Changes to a minibinder against a Klebsiella lipoprotein

The target is a membrane lipoprotein lipid attachment site-containing protein from Klebsiella.

Target sequence: MKKLFVLILSVLALSACKGEPSLSVKQGMYCTDYKTSRVDTTDGYSLDDASNDKVTYKNDQGFTVVIERYTNSKGTYSGVITTPSNVTKVECGPTPY

Starting minibinder sequence: SLDDVDELIIRPKNGVKRFFVVDKNGNEREISKEEGVRIFKEIIEEQRKNGPSKRIIHEPEEQ

The two are predicted to dock like this:
């Protein structure tokens, strides 16, 4: 008698305990404006401010990118880009660099 | 150009990111980090012109 039962793999999906932001302030980001189909990165921006909830980047043209540090229900990082002329909602993801 | 690249796949393992490209036939090959970053930037530029697409796959880290 040589048959062994192979048990169905039980995968326990443990919810991560919320406490630390999932987004590092050092992580480069790419952000998409779905209304205009524009994609921008945080390349050339510098860190302006950070809290547990949000990080703010600013460039020398007065553009500001505020990114939430926890993912939304879509699995992206919600953000807002503010320029001298407009305010735009974006969805961001990490760059590979 | 991106003519031969259907997808860019990023597979993190043990804190190291490995980069792969998939052609139109589904054939996967590994590429260097430098080439992976270049292709990523080209995909971003394409998306700026043509709108968002799902050409970048960032896999979760396996143990």
């Amino acid at each position: 008698m040589k048959k062994l039962f192979v048990l169905i793999l039980s995968v326990l999906a443990l919810s991560a305990c919320k406490g630390e932001p999932s987004l590092s302030v050092k992580q480069g980001m790419y952000c998409t404006d779905y209304k205009t189909s524009r994609v921008d990165t945080t390349d050339g921006y510098s860190l302006d401010d950070a809290s547990n909830d949000k990080v703010t980047y600013k460039n020398d043209q007065g553009f500001t990118v505020v990114i939430e540090r926890y993912t939304n229900s879509k699995g992206t990082y919600s953000g807002v880009i503010t320029t001298p002329s407009n305010v735009t909602k974006v969805e961001c993801g990490p760059t590979p660099y | 150009s991106l003519d031969d690249v259907d997808e860019l796949i990023i597979r993190p393992k043990n804190g190291v990111k490995r980069f792969f490209v998939v052609d139109k036939n589904g054939n996967e090959r590994e590429i260097s980090k430098e080439e992976g970053v270049r292709i990523f930037k080209e995909i971003i530029e394409e998306q700026r012109k043509n709108g968002p697409s799902k050409r970048i796959i960032h896999e979760p880290e396996e143990q």

All structures and outcomes here are computed, not measured, and real binding may differ.

Following F40Y, the complex with the target is predicted to be less stable. F40, in the binder's helix, lies against target Y30, T95, P96 and Y97, whereas the tyrosine mutant has no reliable placement. The added hydroxyl may be hard to accommodate among these rings. The starting design remains the incumbent.

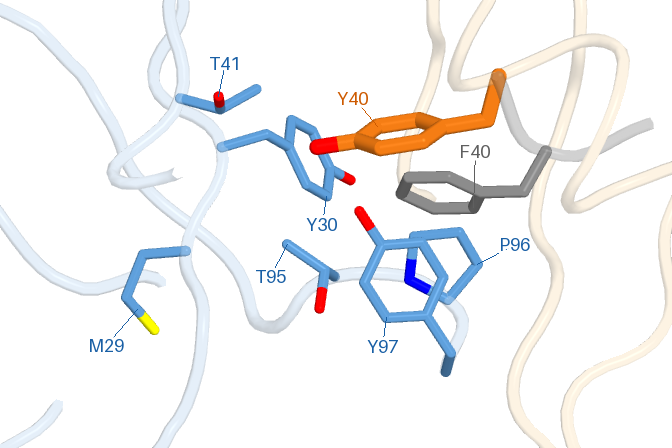
F40Y near target Y30, P96 and Y97, with the old side chain gray, the new one orange and target residues blue. The close-ups each come from a single predicted structure, whose polar contacts are dashed; the text follows the consensus of the predictions, so the two can differ.

The predicted affinity of the I10L, F40S, K41W mutant comes out behind the incumbent's. Binder I10, in the first strand, grazes target P96, and helix residue K41 rests on target Y97. The mutant's position is uncertain. Losing the F40 ring is a plausible cause, though the changes cannot be separated.

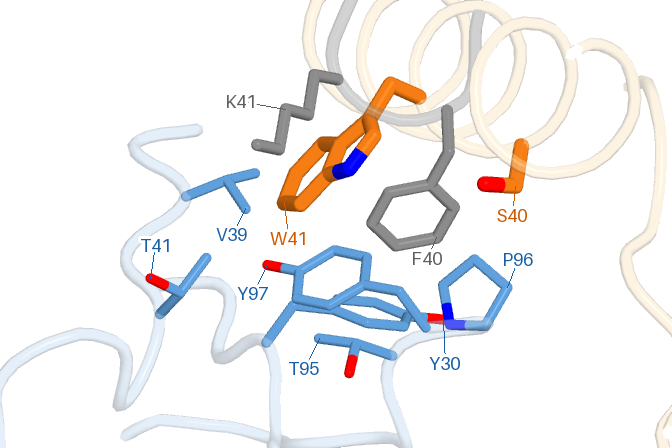
F40S and K41W near target Y30, P96 and Y97.

Carrying F40L and R48T, the binder is expected to interact more weakly than the incumbent. Binder R48, further along the helix, touches target V39 and hydrogen-bonds to its backbone. Threonine probably cannot reach as far, and leucine lacks the flat face of F40, but no dependable complex emerges to show which matters.

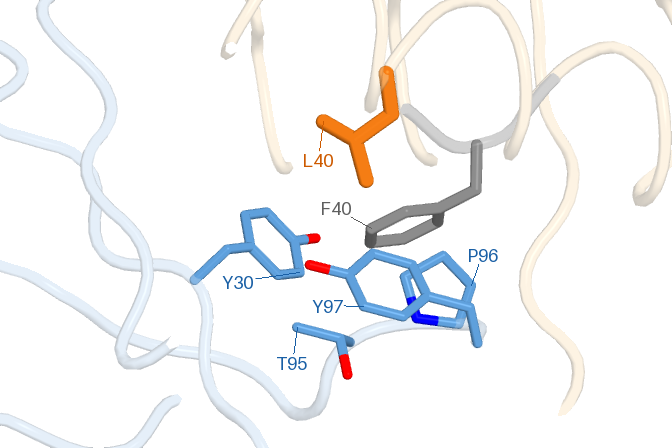
F40L near target Y30, T95, P96 and Y97.

Consider K41R with R55Y. Predicted affinity is raised greatly, and this mutant becomes the incumbent. Binder R41 rests on target Y97 as lysine did, and its flat guanidinium group may suit the ring better. Position 55, in the fourth strand, has no lasting contact before or after. Binder F40 trades target T95 for T41, while binder I44 and Q47 gain target D40 and R38, respectively. Neither change can be credited alone.

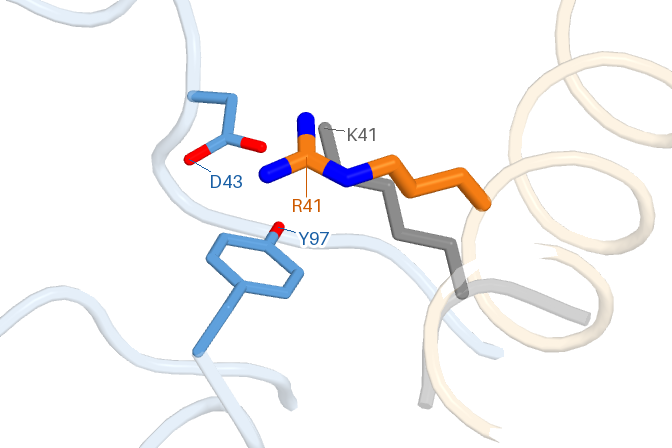
K41R near target D43 and Y97.

Following F19Y and E59M, the modelled complex is much less stable. Binder F19, in the second strand, sits against target P96, and E59, in the fourth, hydrogen-bonds to target Y30. The mutant finds no convincing placement. Methionine cannot replace the carboxylate as an acceptor, and a hydroxyl beside the nonpolar proline may also be costly.

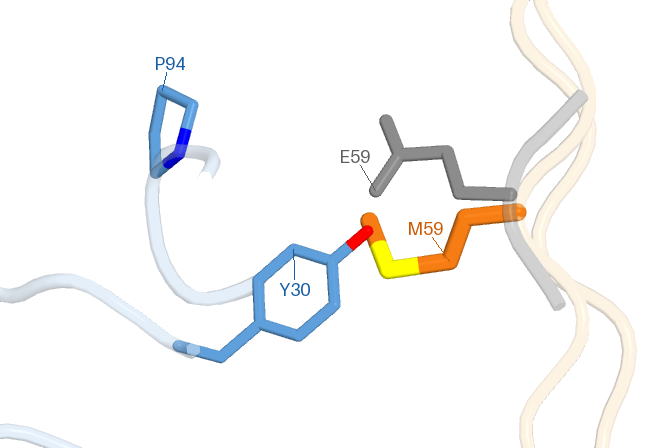
E59M near target Y30 and P94.

The computed affinity of the F19Y, P52D, E61D mutant comes out far behind the incumbent's. In the binder's loops, P52 only brushes target R38, and E61 lies along target K74. Aspartate loosens the backbone at 52 and shortens the reach at 61. The binding mode is again unresolved, which casts suspicion on the shared F19Y without isolating it.

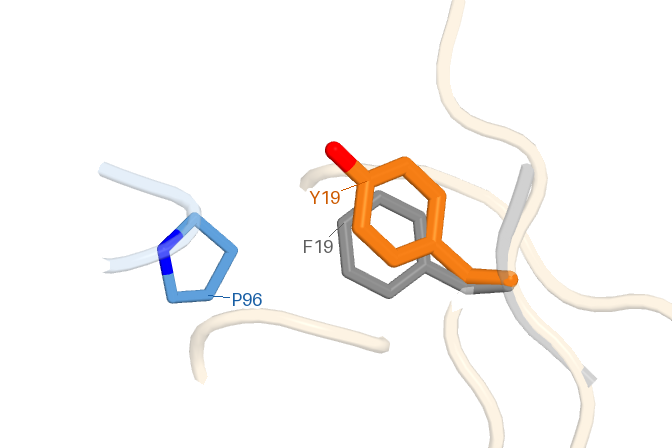
F19Y near target P96, with the mutant laid onto the earlier design's pose.

Carrying G51A and I57V, the binder forms a predicted interaction far weaker than the incumbent's. Binder G51, in a loop, skims target R38, and I57, in the fourth strand, meets target V39. The mutant sits differently on the target, and neither new residue holds a contact. Alanine may restrict the turn, or the smaller valine may give up useful nonpolar surface.

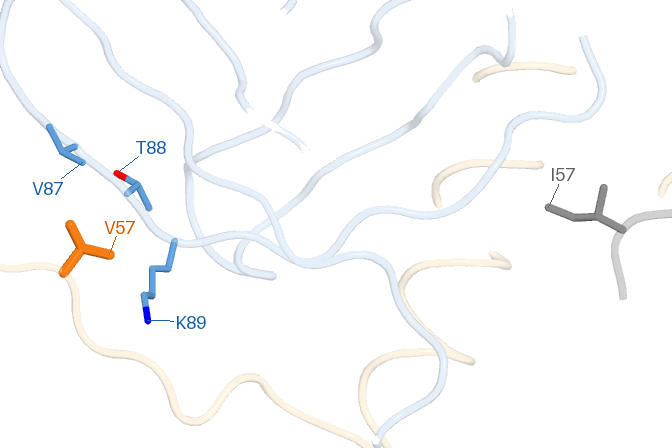
I57V near target V87, T88 and K89, with the old binder laid onto the new pose.

Consider F40N with P52E. Expected affinity is lowered sharply, and the mutant cannot be placed reliably. Binder F40 now nestles among target Y30, T41, P96 and Y97, a largely nonpolar patch that a small amide would cover poorly. Any attraction between binder E52 and target R38 does not rescue the pair.

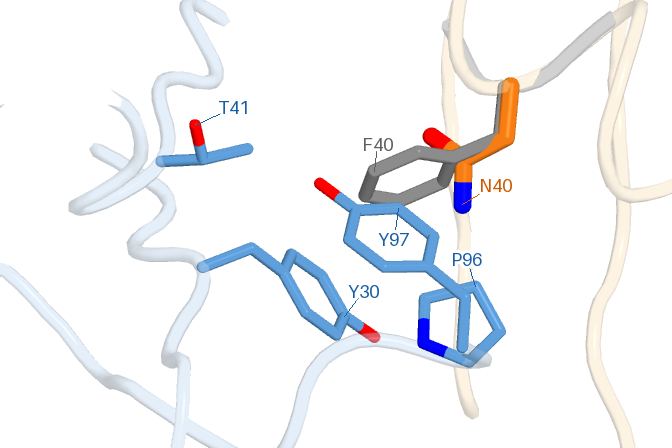
F40N near target Y30, T41, P96 and Y97, with the mutant laid onto the earlier design's pose.

Following F40R and E61D, the predicted complex is far less stable, with no well-defined arrangement. Arginine brings a charge to the patch that binder F40 covers, and the shorter D61 may offer less to target K74. Either could contribute.

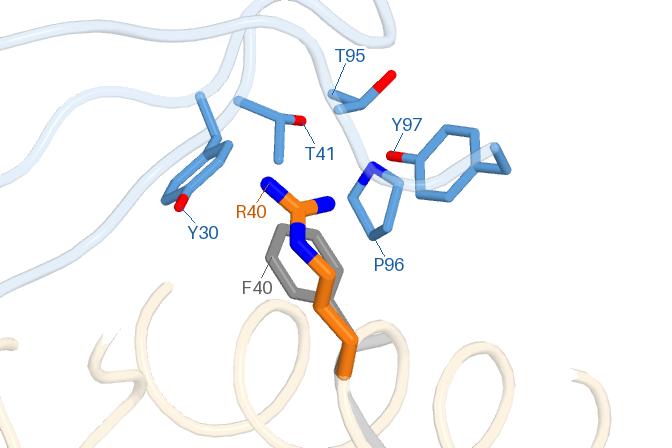
F40R near target Y30, P96 and Y97, with the mutant laid onto the earlier design's pose.

The predicted affinity of the P60Q mutant comes out about even with the incumbent's. Neither proline nor glutamine at this position in the binder's fourth strand keeps hold of the target, and binder I10 loses touch with target P96. The incumbent, carrying K41R and R55Y, stays.

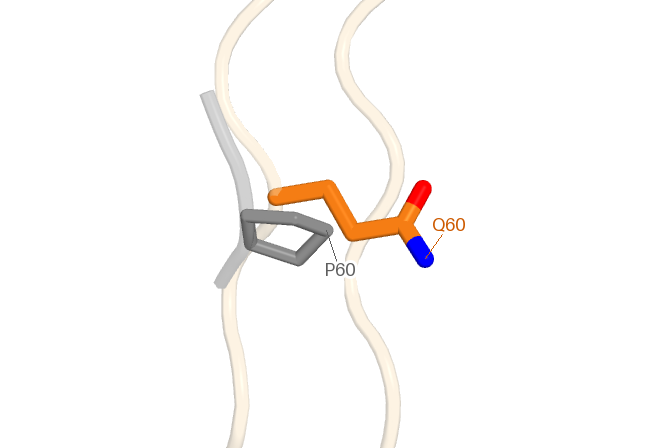
P60Q, with no target residue close enough to draw.

Carrying K17Q, Y55R and P60Q, the binder is expected to interact more strongly, and this mutant becomes the incumbent. Binder Q17, in the second strand, keeps lysine's hydrogen bond to the backbone of target P94, so that bond needs no charge. As the binder shifts, the restored R55 reaches target S37 and Q60 reaches target G75. Binder I10 gains target Y30, and binder P52 gains target S37 and R38. Binder V37 leaves target Y97, and binder I44 leaves target D40 and T41. Since P60Q alone was neutral, the gain seems to need at least one of the other changes.

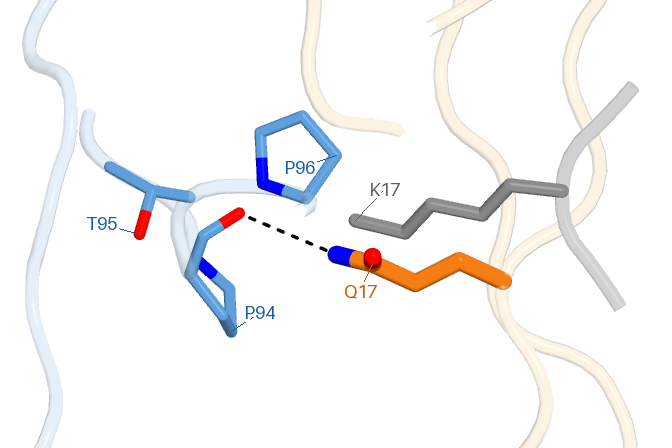
K17Q near target P94, T95 and P96.

Consider P12V. Predicted affinity is raised, making this the new incumbent. Neither residue at this position in the binder's first strand has a persistent target contact, so the effect appears indirect. Binder H58 exchanges a hydrogen bond to the backbone of target G75 for close contact with target Y77, C92 and P94. Valine favors strands and, unlike proline, has a backbone NH, which may help the binder's sheet settle.

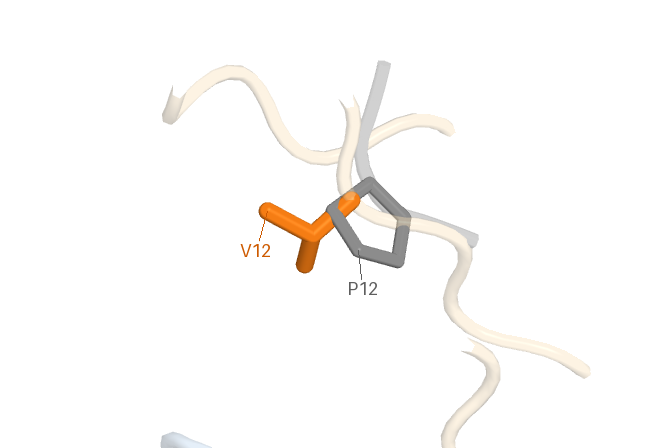
P12V, with no target residue close enough to draw.

Following E59T and Q60F, the computed complex is much less stable. Binder E59 hardly reaches target G75, whereas T59 contacts target Y30 and G93. Binder Q60 lies against target T71 and G75 and pairs backbone to backbone with G75, while F60 keeps only the nonbonded G75 contact. Binder I57 gains target Y30, V39 and a backbone hydrogen bond to T32, but binder P52 and R55 lose their hold around target S37. The strand seems to realign, and its new contacts apparently do not repay those lost.

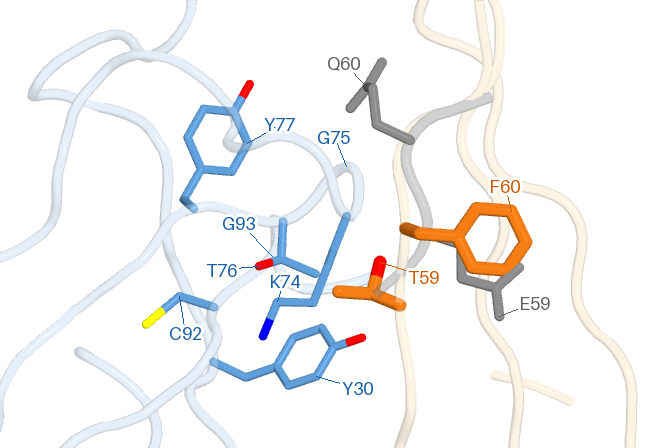
Q60F and E59T near target Y30, G75 and G93.

The expected affinity of the I10A, I44V mutant comes out far behind the incumbent's. Binder I10 touches target Y30 and P96, and helix residue I44 touches target V39. Both replacements are smaller and could leave gaps, although the mutant's placement is too uncertain to confirm this.

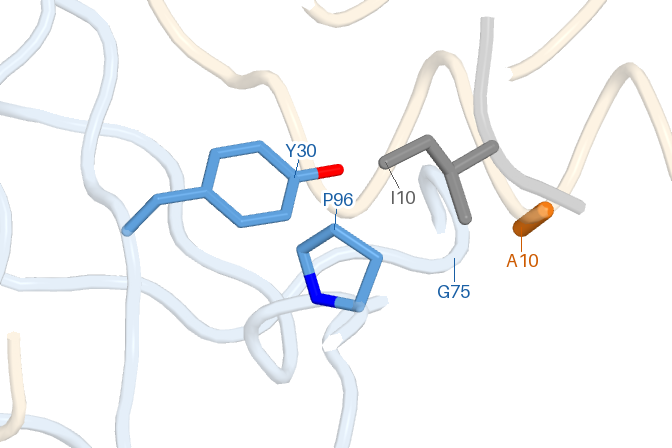
I10A near target Y30 and P96, with the mutant laid onto the earlier design's pose.

Carrying F40R alone, the binder forms a far weaker predicted interaction, with no trustworthy binding mode. Here the loss belongs to position 40. Together with the F40Y result, it suggests that target Y30, T41, P96 and Y97 prefer a wholly nonpolar ring to a charged or hydroxyl-bearing side chain.

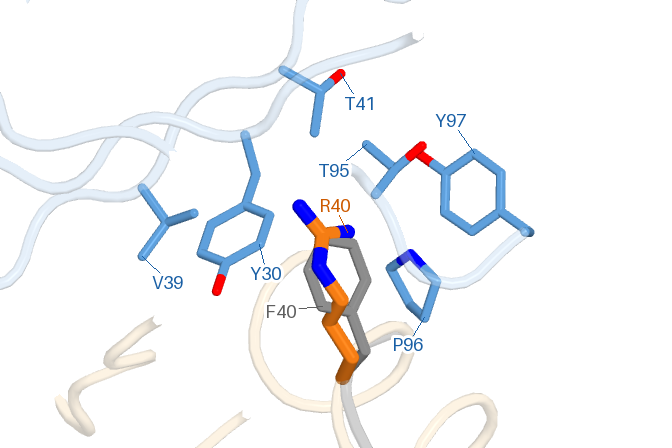
F40R near target Y30, T41, P96 and Y97, with the mutant laid onto the earlier design's pose.

Consider I57L. Modelled affinity is lowered greatly. Binder L57 keeps isoleucine's backbone hydrogen bond to target Y30 and its contact with target Y34, so local contacts do not explain the loss. Further away, binder F40 loses target T41 and Y97 while gaining T95, and binder V37 replaces R41 against target Y97. The altered side-chain shape may disturb how the helix sits.

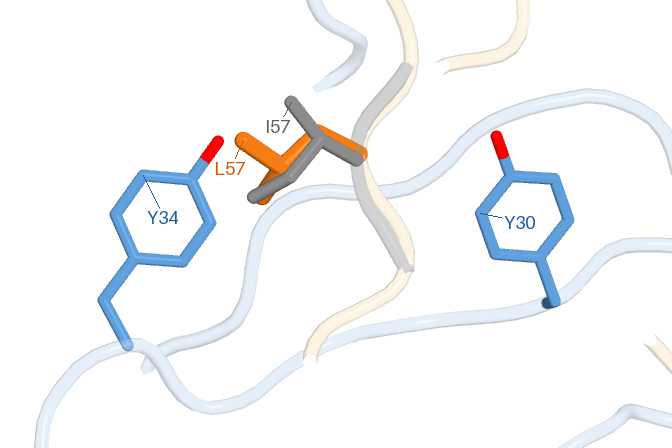
I57L near target Y30 and Y34.

The best design overall carries P12V, K17Q, K41R and P60Q, with R55 restored. It has a confidently modelled interface and is predicted to bind far better than the start.

Final sequence: SLDDVDELIIRVKNGVQRFFVVDKNGNEREISKEEGVRIFREIIEEQRKNGPSKRIIHEQEEQ

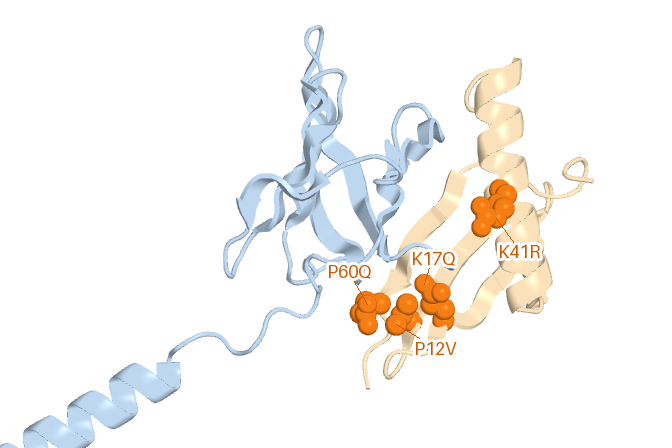
The whole final complex, with the target pale blue, the binder pale orange and side chains that differ from the start as orange spheres.

The predictions favor nonpolar cover for target Y30 and P96, centered on phenylalanine at binder position 40 and supported by I10, F19 and V37. In the favored design, binder R41 lies against target Y97, binder I44 and Q47 cover target V39, and the amide of binder Q17 offers a hydrogen bond to the backbone of target P94.

They also favor a binder strand that hydrogen-bonds along the target through its backbone, with I56 meeting target T32, I57 and H58 meeting target Y30, and Q60 meeting target G75. Isoleucine at 57 faces target Y34, histidine at 58 fits against target Y77, C92 and P94, and binder P52 and R55 rest by target S37. Away from the interface, valine is preferred to proline at binder position 12.

The predictions argue most directly against tyrosine or arginine at binder position 40 and leucine at 57. Tyrosine at 19, smaller residues at 10 and 44, and T59 with F60 also look unfavorable, though these were tried only in combinations.